Side-chain recognition between a minibinder and a Streptomyces DUF4333 protein

The target is a DUF4333 domain-containing protein from Streptomyces, or possibly one domain of it.

Target sequence: MTTRNGHTVSKDKLADTVAERLAATTGQAKPDITCPEALEGKADATTRCTLTAADGSTLGVTVTVSAVDGDNVDFDIKADDTPTPAS

Starting minibinder: SNPMLEMYKQLGPPQREVAEEMEKIMNEAKNGGISIEEAMRRLMELVNKYALKRPMMKDHLQMMLIKMFHELEEIEKAR

Modelled complex:
């Protein structure tokens, strides 16, 4: 992923990037991803995003910057072990 | 054992059936019986089959697939 500002990835761009990445790697439709905050484009920076299912269940997703190469930022994306039912 | 798969096994059919089939594929990959690429292919095929038969499961099937692919990637890195 490329950032032109060199400092942060906006929460909306991050959510879209995570959703695109998860869809591409699994060959499935884009999931509904929401990220509550921007992520610094710095190695080891991390934030929590949420996958929301149509039934209201959610799965936490931890996003960590794994590498920065100039404007290019790579992410590790790790899903929680267990989804949370809709309340 | 995989906590996500164990949770889905507790829910009974059809979630249990899918979780059990995924577990078999993951074990074959861990034991070196199939390649990581072949395990991913089989997992995708399984998810596509069940998503077609039971569209209400699509999001949960995707959640399971995301988790299994991450574990397979971790196995590949360790090799």
């Amino acid at each position: 992923m490329t950032t032109r500002n060199g400092h942060t990835v906006s929460k909306d761009k991050l959510a879209d990037t995570v959703a695109e990445r998860l869809a591409a790697t699994t060959g499935q439709a884009k999931p509904d991803i929401t990220c509550p905050e921007a992520l610094e484009g710095k190695a080891d920076a991390t934030t929590r995003c949420t996958l929301t299912a149509a039934d209201g269940s959610t799965l936490g997703v931890t996003v960590t910057v794994s590498a920065v190469d100039g404007d290019n930022v790579d992410f590790d994306i790790k899903a929680d072990d267990t989804p949370t039912p809709a309340s | 054992s995989n906590p996500m798969l164990e949770m889905y096994k507790q829910l009974g059919p059809p979630q249990r059936e899918v979780a059990e089939e995924m577990e078999k594929i993951m074990n074959e990959a861990k034991n070196g019986g199939i390649s990581i690429e072949e395990a991913m292919r089989r997992l995708m095929e399984l998810v596509n089959k069940y998503a077609l038969k039971r569209p209400m499961m699509k999001d949960h099937l995707q959640m399971m697939l995301i988790k299994m692919f991450h574990e397979l990637e971790e196995i590949e890195k360790a090799r």

All structures and changes in binding described here are computed, not measured.

The first round tests H60N in the binder's fourth helix, where the histidine hydrogen bonds to target D55. The substitution is predicted to weaken affinity. Asparagine keeps that bond, but binder H70 loses contact with target K78. Hydrogen bonding alone is apparently not enough, and the size or shape of the histidine ring may also matter.

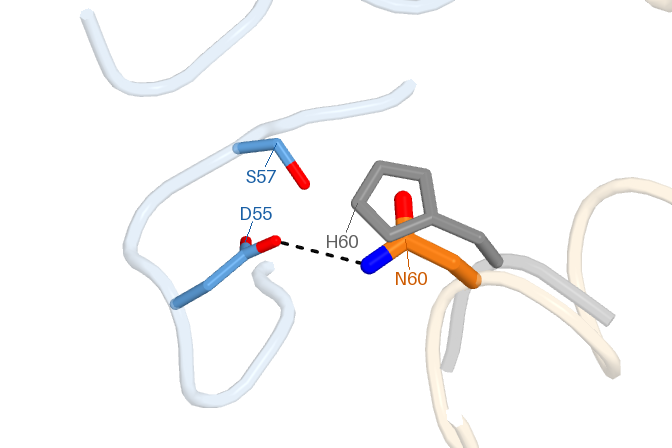
H60N beside target D55 and S57, with the old side chain gray, the new one orange and target residues blue. In every panel, a dashed line is a polar contact in that particular model; the discussion ignores those that don't recur across predictions.

L65F, in the same helix, replaces a leucine resting against target T26. The modelled interface becomes weaker. Phenylalanine touches target Q28 as well as T26, and binder M4 gains contact with target P83. These additions do not explain the loss, though a rigid ring may fit this polar surface less comfortably. The starting design remains the incumbent, the best design so far.

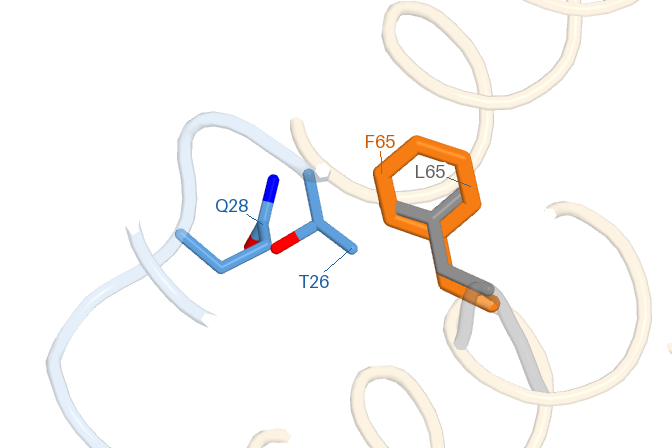
L65F with target T26 and Q28.

M7F alters the first helix, where methionine lies against T82 and P83 in a target loop. Predicted affinity turns out higher, and F7 is carried forward. Phenylalanine keeps both partners, and neighbouring binder Y8 now also reaches P83. Aromatic faces pair well with proline rings, which plausibly accounts for the gain.

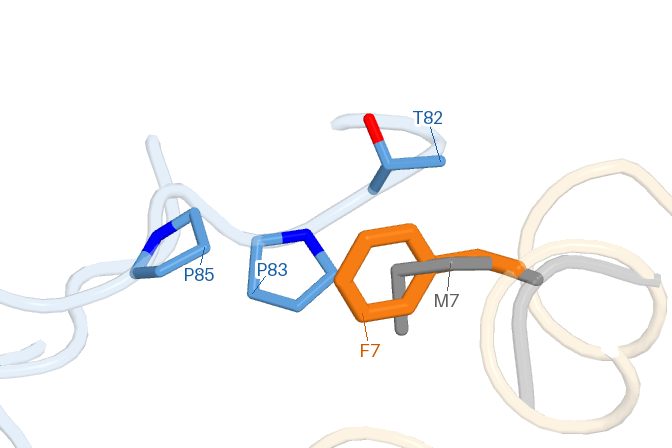
M7F with target T82, P83 and P85.

Y8D replaces the tyrosine that now touches target P83. Against the incumbent, the variant ranks far lower for predicted binding. Aspartate makes no lasting contact with the target, and the bond from binder H60 to target D55 disappears. The likely cost is losing a broad ring over the proline while bringing negative charge toward an acidic region.

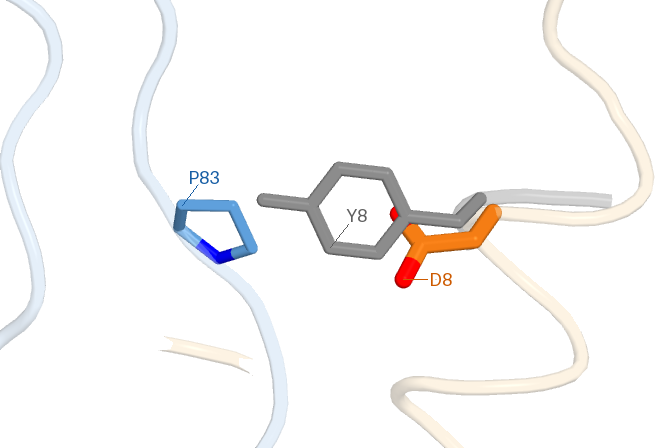
Y8D with target P83.

D59W changes a fourth-helix aspartate that touches target A53 and hydrogen bonds to the backbone of A54. With tryptophan installed, the design is predicted to be a far inferior binder. It cannot be placed reliably on the target, so its contacts are unknown. Tryptophan is much bulkier and cannot accept a hydrogen bond as a carboxylate does, and either difference could be responsible.

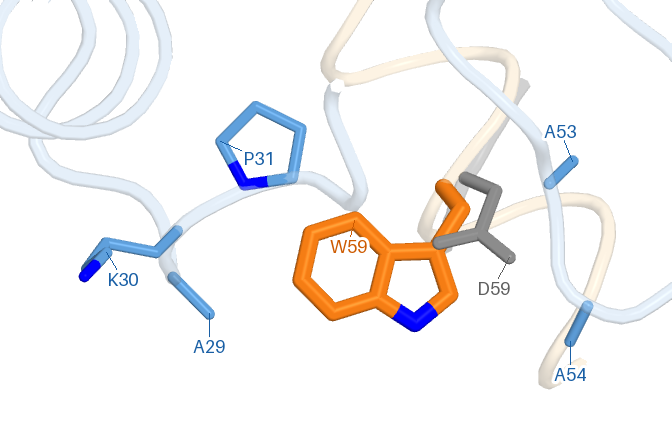
D59W laid onto the earlier design's pose, with target A29, K30, P31, A53 and A54.

H60F returns to the histidine bonded to target D55. In the incumbent, it shifts predicted binding sharply for the worse, and no dependable bound arrangement emerges. Phenylalanine offers a ring but no hydrogen-bond donor, probably a poor exchange beside a carboxylate.

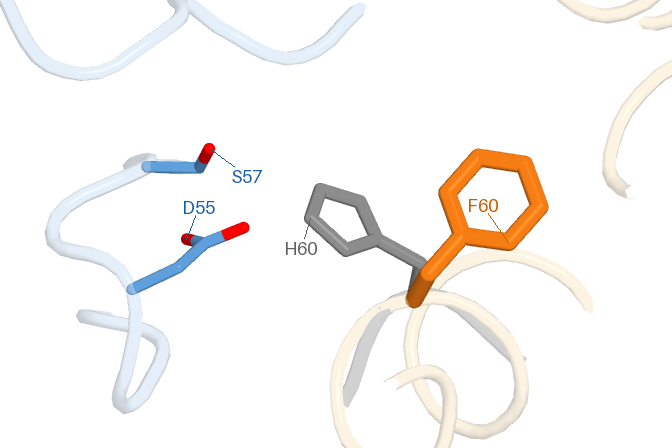
H60F laid onto the earlier design's pose, with target D55 and S57.

N48D concerns a third-helix asparagine that hydrogen bonds to target Q28. Predicted affinity stays about as it is, and the incumbent keeps N48. Aspartate preserves the bond. A glutamine amide can donate to either side chain, which may be why the added charge matters little.

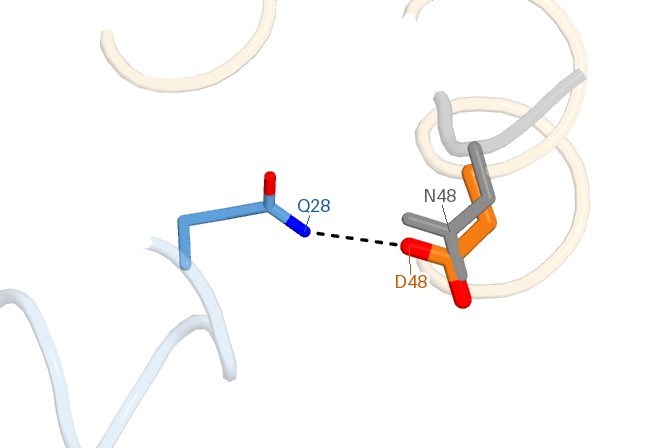
N48D with target Q28.

F7I replaces the phenylalanine lying against target T82 and P83. Under this substitution, the computed interface is weaker. Isoleucine retains only T82. Binder M4 also loses its backbone-to-backbone hydrogen bond with target D81, and binder M63 parts from P83. The shorter, branched side chain seems unable to reach the proline.

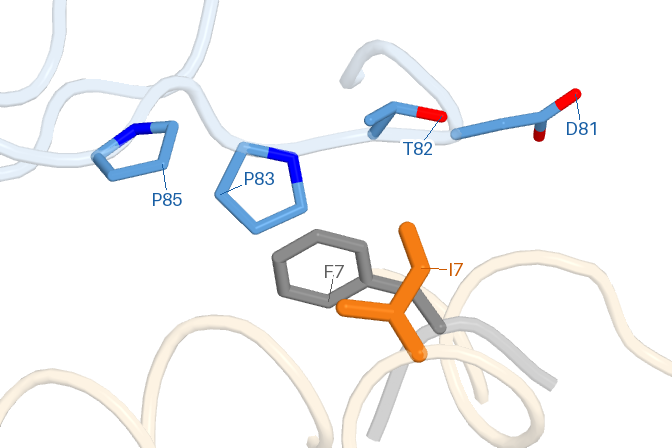
F7I with target D81, T82, P83 and P85.

H60Y puts tyrosine in place of the histidine that bonds to target D55. Predicted affinity comes out far lower. Tyrosine forms no stable target contact, perhaps because its hydroxyl lies too far out to meet D55. Taken together, the substitutions here suggest a need for a well-placed donor on a compact ring.

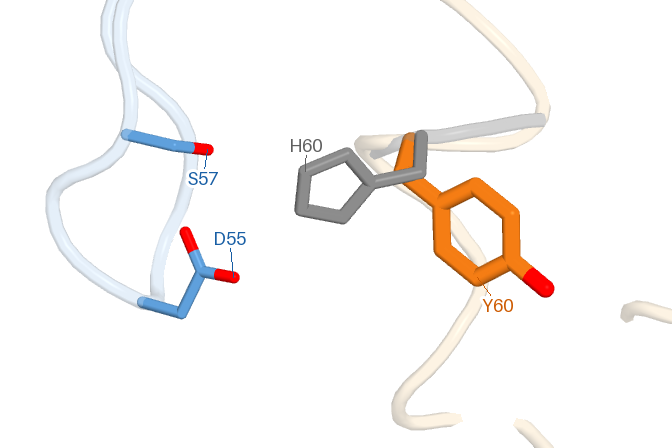
H60Y with target D55 and S57.

P3N changes a proline near the start of the first helix that touches target D81. The variant ranks about level with the incumbent for predicted binding and is not adopted. Asparagine keeps the contact and adds a hydrogen bond to D81. If exposed, that bond may merely replace one made with water.

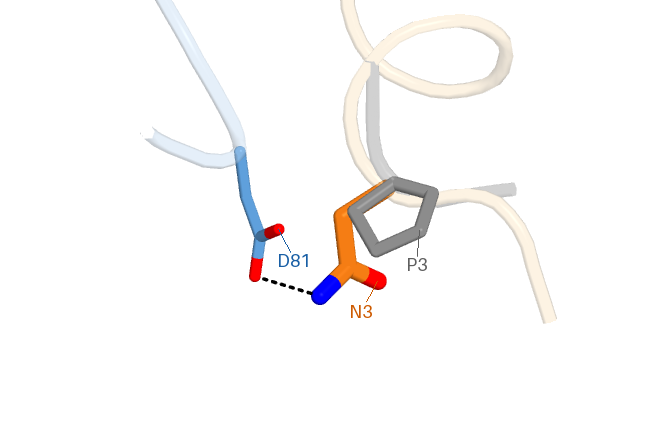
P3N with target D81.

M44R replaces a third-helix methionine that only grazes target T26 and G27. With arginine installed, the design is predicted to be a superior binder, and it becomes the incumbent, carrying both F7 and R44. Arginine hydrogen bonds to the backbone of target T25, although binder M63 loses contact with target P83. T25 lies near the end of a helix, where carbonyls often lack partners, so a long donor probably turns a marginal contact into a useful one.

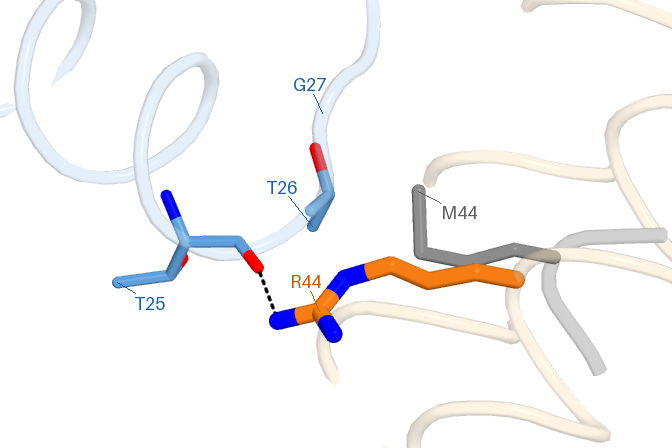
M44R with target T25, T26 and G27.

F7I is now tested with R44 present, again removing the ring from target T82 and P83. It shifts predicted binding unfavorably. Isoleucine once more holds only T82. Binder R44 and K67 gain contact with target T26 and D81 respectively, while binder M63 leaves target A53. Losing P83 in both backgrounds strengthens the inference that position 7 needs to reach it.

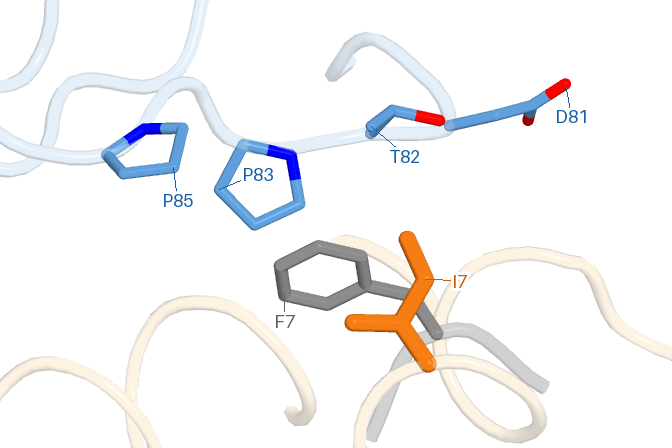
F7I in the R44 background, with target D81, T82, P83 and P85.

I66L exchanges a fourth-helix isoleucine, in contact with target L22, for its isomer. It is predicted to weaken affinity. Leucine touches both L22 and T26 of the target, and binder H60, Q62 and K67 gain contacts. However, binder M63 leaves target A53, and binder H70 loses a hydrogen bond it makes to target D76 in the incumbent. Moving the branch point may reseat the helix, at a cost not offset by binder E74 drawing away from the like-charged D76.

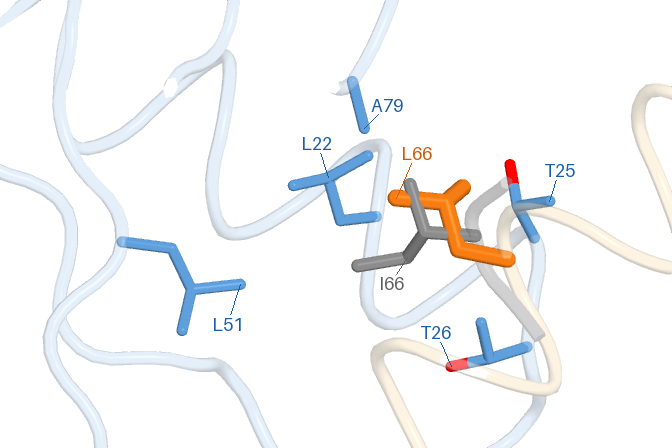
I66L with target L22, T25, T26, L51 and A79.

D59R reverses the charge of the aspartate that touches target A53 and bonds to the A54 backbone. The predicted interface becomes weaker. Arginine lies against target P31 and A53 but lacks the backbone bond. Binder M4 shifts from target D81 toward T82 and P83, binder M63 leaves A53, and the bond from binder H70 to target D76 goes. Like tryptophan, arginine is large and a donor, suggesting that this site prefers a small acceptor.

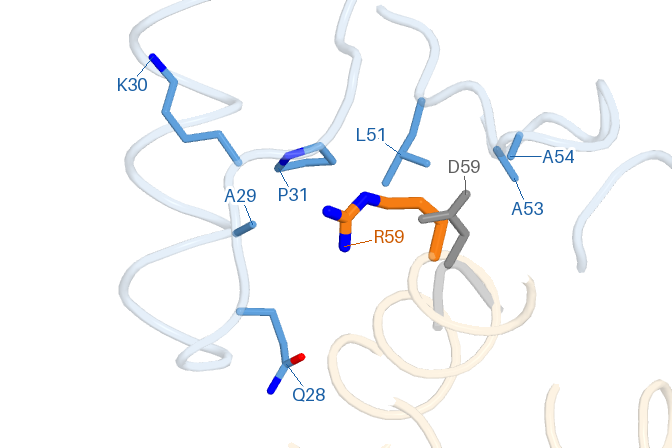
D59R with nearby target residues, including P31, A53 and A54.

K67H replaces a fourth-helix lysine that touches target A79, hydrogen bonds to its backbone and forms a salt bridge with target D81. Predicted affinity is essentially unchanged, and K67 stays. Histidine still touches A79 and hydrogen bonds to D81, while binder R44 gains contact with target T26. The salt bridge appears dispensable when another polar contact takes its place.

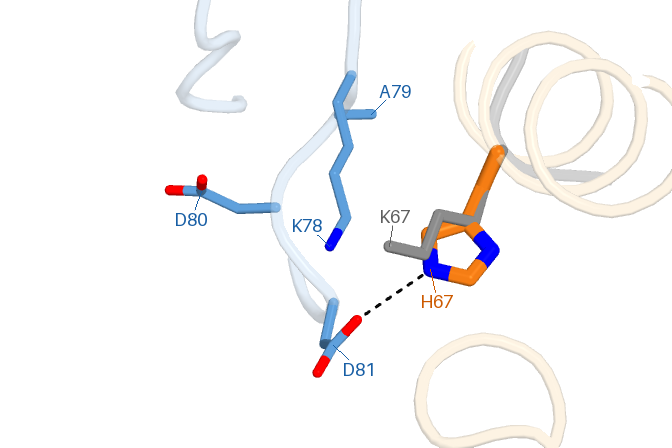
K67H with target K78, A79, D80 and D81.

P3Y puts an aromatic side chain where proline touches target D81. Compared with the incumbent, it ranks about equally for predicted binding and is not retained. Tyrosine simply keeps the same partner, so its extra surface seems to find little to cover.

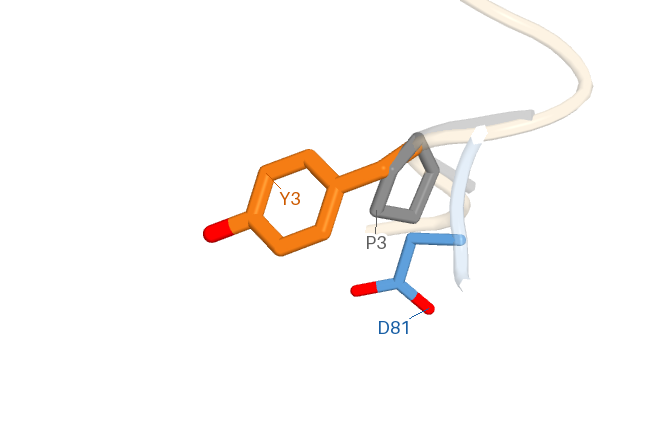
P3Y with target D81.

F7V places a small branched residue where phenylalanine meets target T82 and P83. The design is predicted to be an inferior binder. Valine holds only T82, and the bond from binder H70 to target D76 is lost. New contacts elsewhere, including binder M4 with P83, do not compensate. Valine, like isoleucine, probably falls short of the proline.

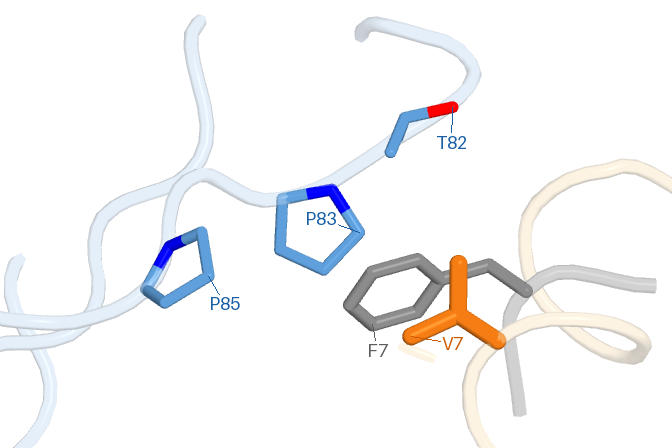
F7V with target T82, P83 and P85.

P3I tries an aliphatic replacement for the proline beside target D81. It leaves predicted binding about where it was, and the incumbent stands. Isoleucine touches D81, and binder K67 settles against that residue too. Similar results for amide, aromatic and aliphatic side chains suggest that position 3 is peripheral.

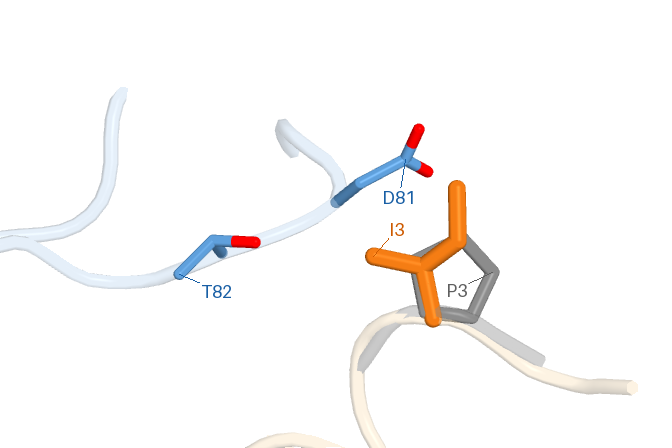
P3I with target D81 and T82.

M63Q changes a fourth-helix methionine nestled against L51, A53, S57 and L59 on the target's strands. The substitution is predicted to weaken affinity greatly, and the modelling finds no trustworthy placement for the variant. Glutamine is similar in length, so polarity is the likely cause: burying an amide in this largely nonpolar patch would strip its water without offering enough replacement bonds.

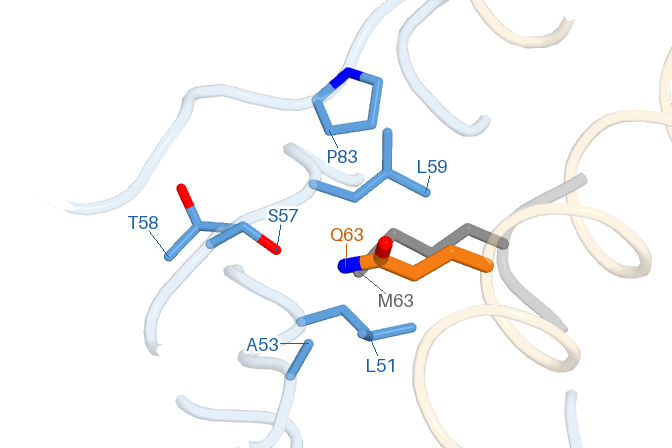
M63Q with target L51, A53, S57, T58, L59 and P83.

The best design overall carries M7F and M44R. It is predicted to bind better than the starting design, and its interface is modelled with confidence.

Final minibinder: SNPMLEFYKQLGPPQREVAEEMEKIMNEAKNGGISIEEAMRRLRELVNKYALKRPMMKDHLQMMLIKMFHELEEIEKAR

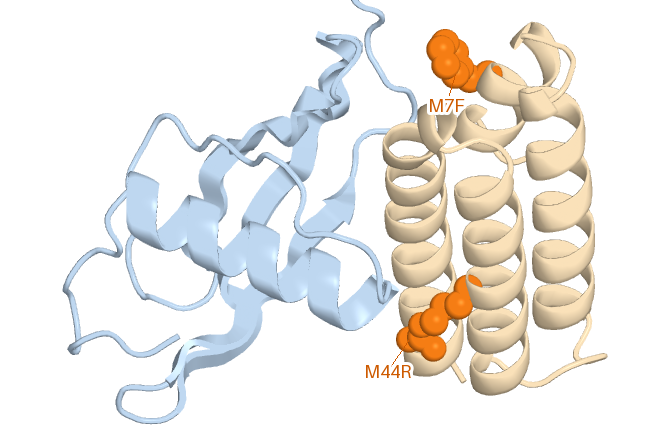
The final complex, with the target pale blue, the binder pale orange and the side chains that differ from the start as orange spheres.

The predictions favor a binder that covers the target's nonpolar patches and places polar groups precisely around them. Binder M63 supplies a flexible, nonpolar side chain for target L51, A53 and L59, while I66 meets target L22 and L65 meets target T26. Aromatic rings at binder positions 7 and 8 suit target P83. The favored polar partners are a small acceptor at binder 59 for the target A54 backbone, histidine at 60 for target D55, and a long donor such as arginine at 44 for the target T25 backbone.

Binder position 3 tolerates varied chemistry, 48 accepts asparagine or aspartate, and 67 accepts lysine or histidine. The predictions disfavor a polar amide at 63, an acid at 8, short branched residues at 7, and large residues in place of D59 or H60. Even the conservative H60N, L65F and I66L lower predicted binding, so along the fourth helix the fit of a side chain appears to matter more than how many neighbours it touches.